Scientist: The target is gluconokinase: MIILLMGVQGSGKTTVGKALAARLGWDFRDADEFHPAANKAKMAAGIPLTDEDREPWLQAIRAAMDRANAEHRNLVVTCSALKETYRQQLAAPNTTLVWLKGDQQLIASRLALREHHFAKSNLLASQFADLEEPQGAVAIDIHQTVEAIVDEIIRRLQINA
The starting design is a 63-residue minibinder: QRFPGGFSFEEFMEIWNENPQWSNYFSEEEFEELVRDYMEDEDSDDFEDLFEFLRMEARERRR

The two are predicted to dock like this:
């Protein structure tokens, strides 16, 4: 089984994903580890990625998911996956899409307690504008503790933990 | 030691050295602090988000 956790910044993808994988004894992969060196260099230079830049990244994530299925391994993968076309490339067999859902105001209020919150709020607004809400995802409300989110994922996916 | 996506702090400071344009907006110490603060934030979990945040912070400093 593969769980693909998606959401905007501040949804807790990495924190929840690591906690979920640890609870289940499953492997954990962060989508960021799959960026080619060219993408990392472009980001480091302050240049936005294009959809063409993202293509080899999505292909590498999908290849890791396909390998896990071929090896009969369980996997938690985290990826923002804000656009439907990205999610379609990651629609591997035995994969459940879990959406860590929070409204913009909730996430922004968490950010307001941090230095530089203005810039973080602008990034958040951009991500909500990019978000194409998934229709076939298991949507989990993030207005609860990490442990409650993990418990709800396990319950809704009917995982024997 | 390792940030999300497999980078160490030392690898991030290498980015600073290889991309001198950032010094137009930040001191080395400010860049280090912003990177550490962003990477320690539980709602920061993507390299693209980090550098988009840095670009927006640089815009703020131009004002």
């Amino acid at each position: 089984m593969i769980i693909l956790l998606m959401g905007v910044q501040g949804s807790g993808k990495t924190t929840v994903g690591k906690a979920l994988a640890a609870r289940l004894g499953w492997d954990f992969r962060d989508a960021d580890e799959f960026h080619p060196a060219a993408n990392k260099a472009k980001m480091a230079a302050g240049i936005p990625l294009t959809d063409e830049d993202r293509e080899p990244w999505l292909q590498a994530i999908r290849a890791a998911m396909d390998r896990a299925n071929a090896e009969h391994r369980n996997l938690v993968v985290t990826c923002s996956a804000l656009k439907e076309t990205y999610r379609q490339q990651l629609a591997a067999p035995n994969t459940t899409l879990v959406w860590l859902k929070g409204d913009q105001q909730l996430i922004a209020s968490r950010l307001a307690l941090r230095e530089h919150h203005f810039a973080k709020s602008n990034l958040l607004a951009s991500q909500f504008a990019d978000l194409e809400e998934p229709q076939g995802a298991v949507a989990i409300d993030i207005h609860q503790t990490v442990e409650a989110i993990v418990d709800e994922i396990i319950r809704r996916l009917q995982i024997n933990a | 030691q390792r940030f999300p996506g497999g980078f160490s702090f030392e690898e991030f400071m290498e980015i600073w050295n290889e991309n001198p344009q950032w010094s137009n907006y930040f001191s080395e110490e400010e860049f280090e602090e912003l990177v550490r603060d962003y990477m320690e934030d539980e709602d920061s979990d993507d390299f693209e988000d980090l550098f988009e945040f840095l670009r927006m912070e640089a815009r703020e400093r131009r004002r």
Where do they meet?

Colleague: The site includes the target's Gly10 loop, acidic Asp32, the stretch from Lys40 to Arg54, and the loop and helix from Glu115 to Gln127. Every structure and every change in binding described here is predicted rather than measured.

Scientist: Each step mutates the best binder so far, the parent sequence. What does Arg63Gln do, at a terminal residue with no lasting target contact?

Colleague: It comes out about level in the prediction and is not kept. Glutamine makes no lasting contact either.

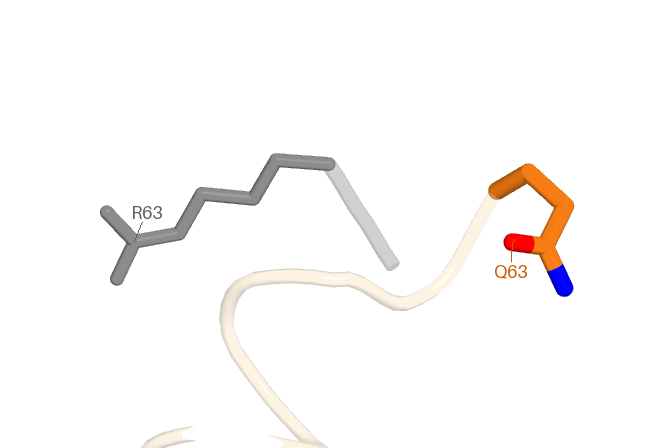
Arg63Gln is overlaid on the new pose, old side chain gray and new orange; target residues, blue in close-ups, are too distant to appear. The close-ups each come from a single predicted structure, whose polar contacts are dashed; the text counts only contacts that most of the models share.

Scientist: And Glu18Arg + Ala58Val? Neither original residue engages the target.

Colleague: By the model, that is about as likely to bind, so the parent sequence stays. Both replacements also remain off the interface.

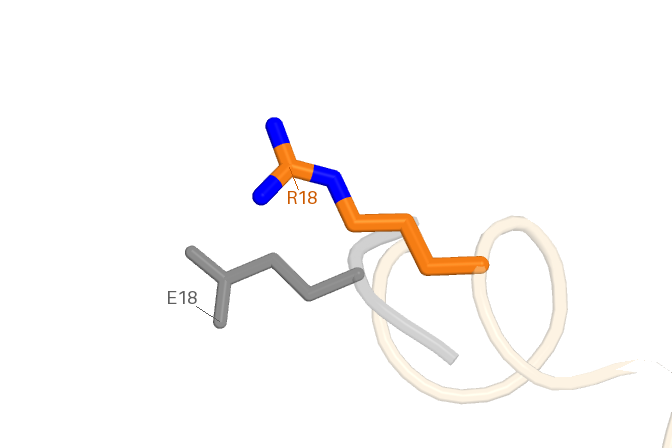
Glu18Arg is shown with no target residue nearby.

Scientist: In Asp37Asn + Phe51Leu, the aspartate had a salt bridge to target Lys120, and the phenylalanine lay against target Met43 and Ala44.

Colleague: The pair falls far behind in the prediction, with no reliable placement of the binder. Losing either the charge or the ring could be responsible.

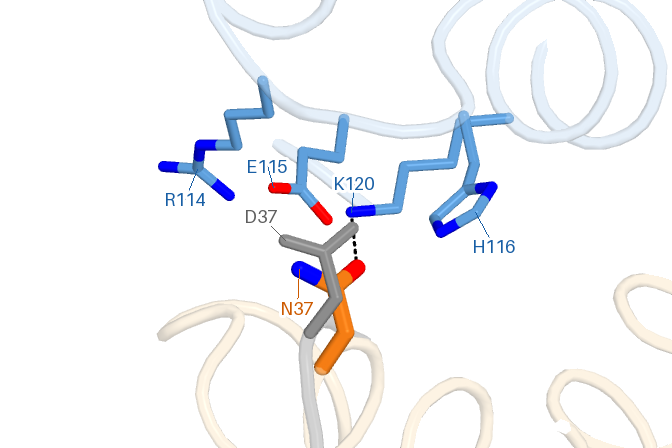
Asp37Asn is shown with target Arg114, Glu115, His116 and Lys120.

Scientist: What about Glu48Phe + Arg55Thr, in helix 4? Glu48 touches the target's Met43 and pairs with its Arg54, while Arg55 rests on its Gly46 and Pro48.

Colleague: That is much less likely to bind, by the model, and again no dependable complex emerges. A lost salt bridge or threonine's shorter reach may explain it.

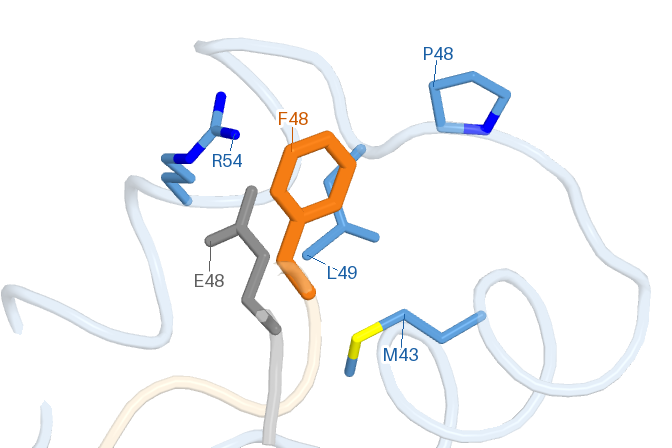
Glu48Phe is shown with target Met43, Pro48, Leu49 and Arg54.

Scientist: Take Gln21Val + Phe53Leu. Gln21 hydrogen-bonds to the backbone of target Ala45, and Phe53 meets target His116, Ala119 and Lys120.

Colleague: This comes out ahead in the prediction and becomes the parent sequence. Val21 only grazes target Ala45 and Gly46, Leu53 retains target Ala119 and Lys120, and binder Asp43 gains a salt bridge to target Arg114. The smaller leucine may fit that helix better, but neither mutation can be credited alone.

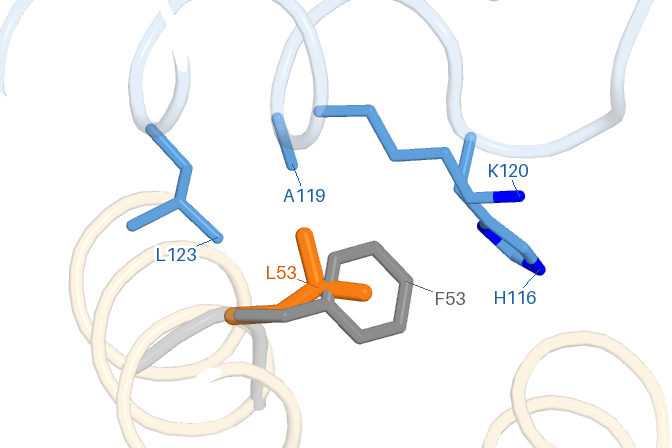
Phe53Leu is shown with target His116, Ala119, Lys120 and Leu123.

Scientist: Binder Ile15, in helix 1, leans on target Ala44. How does Ile15Asp fare?

Colleague: It is less likely to bind, by the model, and is dropped. Aspartate loses that contact, although binder Phe12 now reaches the alanine. A short, charged side chain probably makes a poor partner for a methyl group.

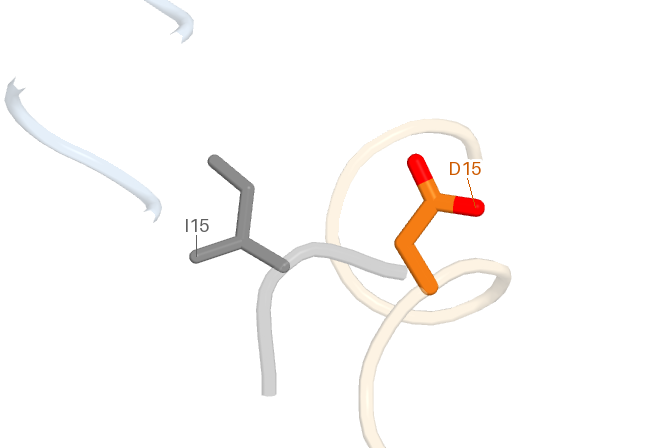
Ile15Asp is overlaid on the new pose, with no target residue close enough to draw.

Scientist: And Phe51Tyr, on the ring beside target Met43 and Ala44?

Colleague: The prediction puts it far behind. Tyrosine keeps both contacts, while binder Asp43 loses a backbone hydrogen bond to target Gly10. The hydroxyl may be poorly accommodated on this nonpolar patch, though the contacts hardly explain so large a drop.

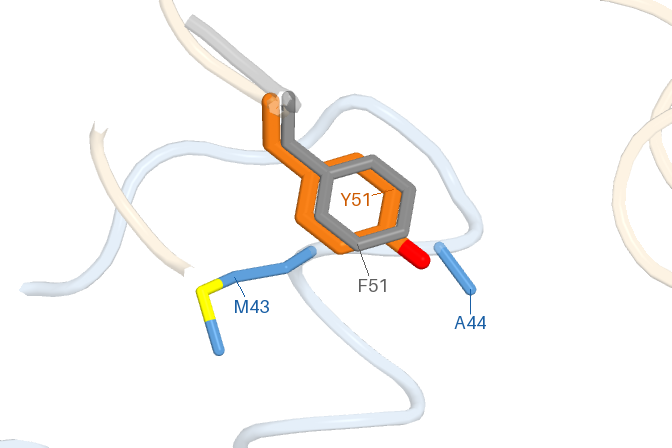
Phe51Tyr is shown with target Met43 and Ala44.

Scientist: What of Pro4Ala + Met56Leu? Pro4 has no regular target partner, and Met56 lies against target Asn122 and Leu123.

Colleague: By the model, this is more likely to bind, and both mutations carry forward. Ala4 reaches target Asp30, and Leu56 keeps methionine's partners. Binder Tyr38 also hydrogen-bonds to target Gln9, and binder Glu57 meets target Phe118. A freer loop or leucine's more compact shape could help, but their effects are not separated.

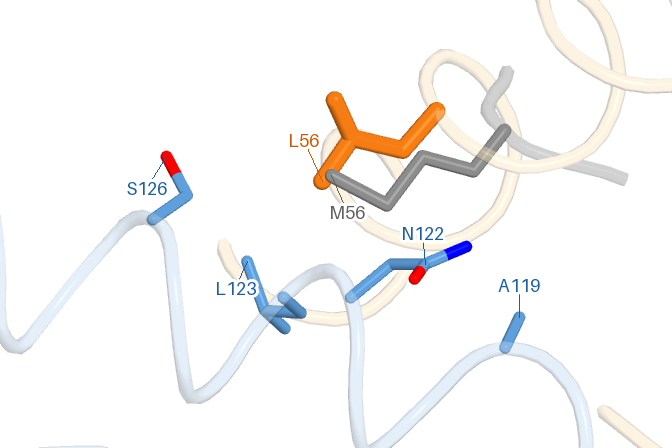
Met56Leu is shown with target Ala119, Asn122, Leu123 and Ser126.

Scientist: Asp43Arg + Asp46Glu changes the loop before helix 4. Asp43 pairs with target Arg114, and Asp46 sits against the like charge of target Asp32.

Colleague: That step lands far behind in the prediction, leaving the binder's position uncertain. Arginine plausibly turns attraction into repulsion, while glutamate leaves one acid facing another.

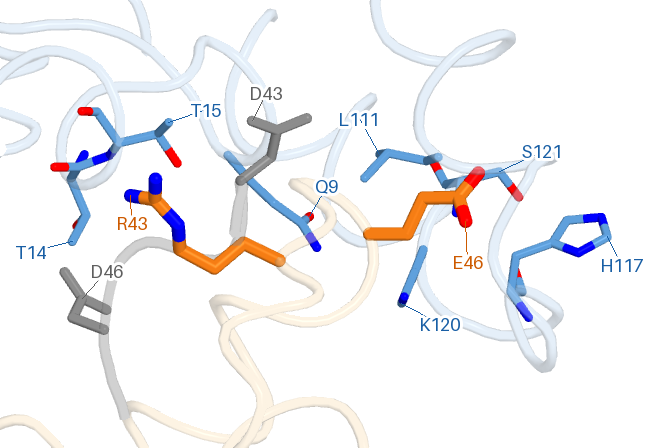
Asp43Arg + Asp46Glu is laid onto the earlier pose, with target residues including Gln9, Thr14, Thr15 and Lys120.

Scientist: What does Asp46Ser do at that same spot beside target Asp32?

Colleague: It comes out ahead in the prediction and joins the parent sequence. Serine hydrogen-bonds to Asp32, probably replacing repulsion with a favorable contact. The backbone of binder Glu48 bonds to that aspartate too, and binder Asp41 pairs with target Lys120, although contacts with target Gln9 and Phe118 disappear.

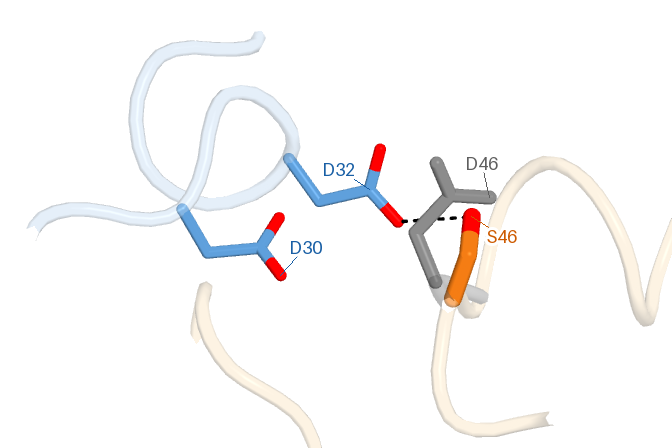
Asp46Ser is shown with target Asp30 and Asp32.

Scientist: Consider Glu42Pro + Phe47Glu. Glu42 skims target Thr14 and Thr15, while Phe47 nestles among target Asp32, His35, Lys40 and Met43.

Colleague: The model makes that less likely to bind. Pro42 still brushes target Thr15, but Glu47 keeps only the backbone hydrogen bond to target Asp32. Trading the ring's packing for another acid is a plausible cause, though proline could also distort the loop.

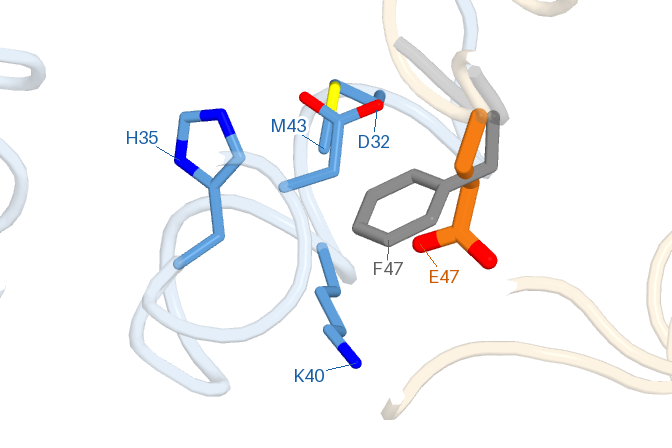
Phe47Glu is shown with target Asp32, His35, Lys40 and Met43.

Scientist: Binder Asp41 now has salt bridges to target Arg114 and Lys120. What happens with Asp41Arg?

Colleague: The prediction is essentially unchanged, and the parent sequence stands. Arginine lightly touches target Leu111 and Arg114. Both bridges go, as does the one from binder Asp37, while binder Leu34 and Leu53 gain contact with target Phe118. Either that packing compensates or the bridges contribute little.

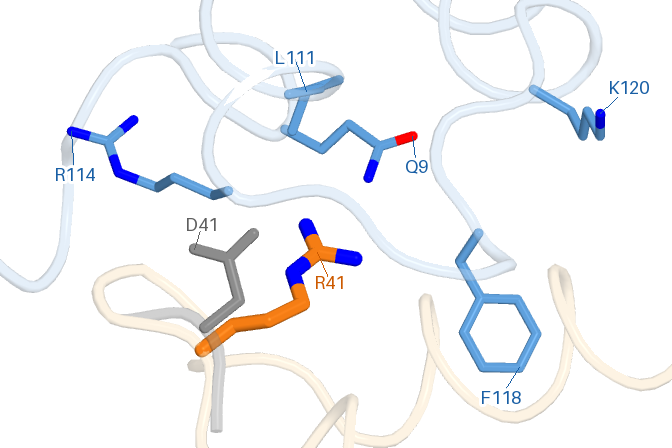
Asp41Arg is shown with target Gln9, Leu111, Arg114, Phe118 and Lys120.

Scientist: And Val21Ser + Arg55Lys? Val21 now rests on target Ala45, and Arg55 on target Gly46 and Pro48.

Colleague: Binding is far less likely, by the model. Ser21 has no lasting contact, and Lys55 holds target Gly46 but loses Pro48. Since the charge is preserved, reduced packing at either position seems the likelier cause.

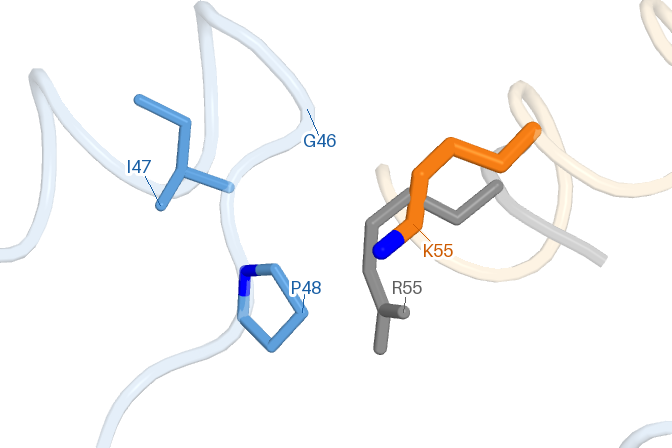
Arg55Lys is shown with target Gly46, Ile47 and Pro48.

Scientist: In Trp22Ile + Phe51Leu, the tryptophan hydrogen-bonded to the backbone of target Ala44 and touched Gly46 nearby. The phenylalanine covered target Met43 and Ala44.

Colleague: This comes out far behind in the prediction, with no trustworthy arrangement. Isoleucine lacks tryptophan's side-chain donor, and both replacements cover less surface. Phe51Leu appears in two large setbacks, but never alone.

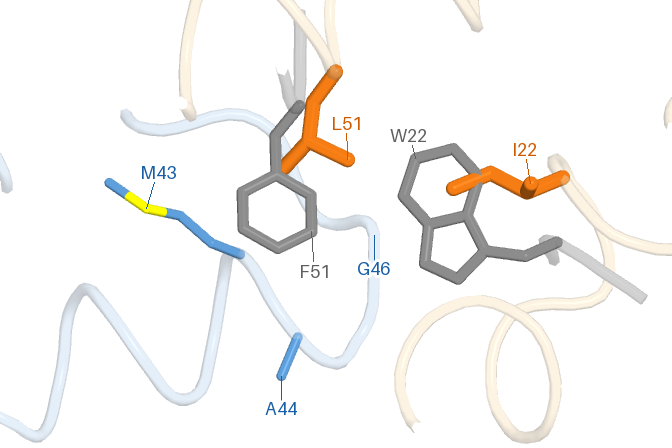
Trp22Ile + Phe51Leu is shown with target Met43, Ala44 and Gly46.

Scientist: How about Leu34Gln + Glu48Asp? Leu34 touches target His116, and Glu48 engages target Asp32, His35, Met43 and Arg54.

Colleague: By the model, it is much less likely to bind. Gln34 hydrogen-bonds to target His117, while Asp48 retains only target Met43. Aspartate is probably too short for the hydrogen bond to His35 and the salt bridge to Arg54, though Leu34Gln may share the cost.

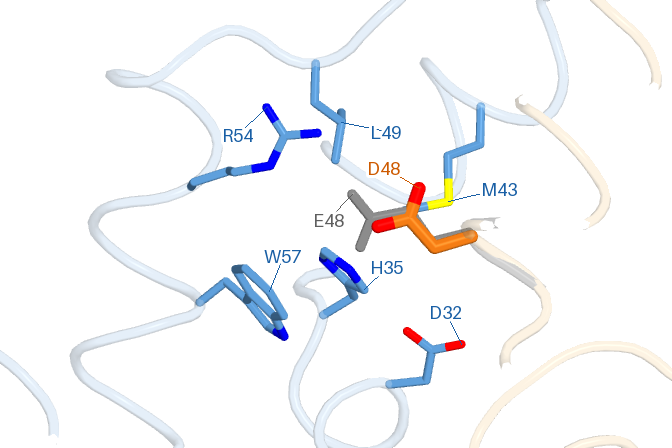
Glu48Asp is shown with target residues including Asp32, His35, Met43 and Arg54.

Scientist: And Ser8Thr, at a loop residue without a persistent target contact?

Colleague: It trails far behind in the prediction. Threonine has no such contact either, and binder Glu48 loses its backbone bond to target Asp32. The contacts leave the size of this effect unexplained.

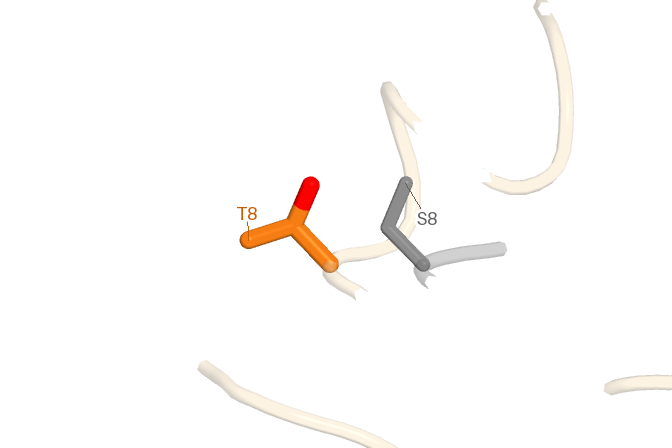
Ser8Thr is shown with no target residue in drawing range.

Scientist: Which design is best overall?

Colleague: The one carrying Pro4Ala + Gln21Val + Asp46Ser + Phe53Leu + Met56Leu comes out far ahead of the start in the prediction, with a confidently modelled interface: QRFAGGFSFEEFMEIWNENPVWSNYFSEEEFEELVRDYMEDEDSDSFEDLFELLRLEARERRR

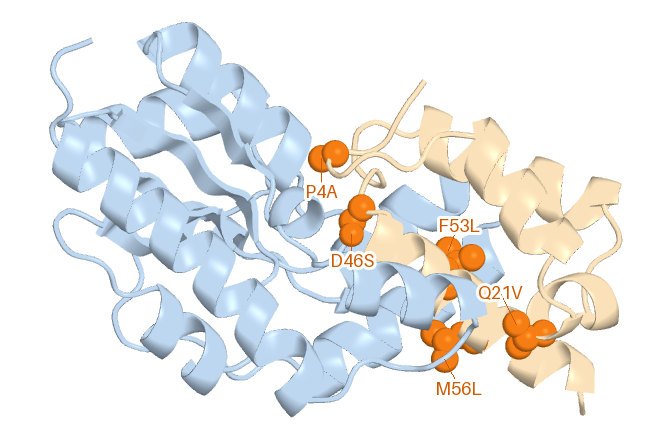
The whole final complex shows the target in pale blue, the binder in pale orange and the mutated side chains as orange spheres.

Scientist: So what does this target want from a binder?

Colleague: The predictions favor close, largely nonpolar cover of the target from Met43 to Pro48. Single mutations support binder Ile15 and Phe51, while paired ones suggest keeping aromatic Trp22 and Phe47, along with Val21 and the long Arg55. Beside target Asp32, they favor a small, neutral hydrogen-bond donor at binder position 46, and probably glutamate at 48 to reach target His35 and Arg54. Leucines at binder 53 and 56 appear to suit the target helix from Ala119 to Leu123, though neither is isolated.

They argue against aspartate at binder position 15, tyrosine at 51 and threonine at 8, and less certainly against an acid at 47 or arginine at 43. Contacts alone are an incomplete guide: binder position 41 gives up its salt bridges with little predicted effect, while position 8 is sensitive despite having no lasting target contact.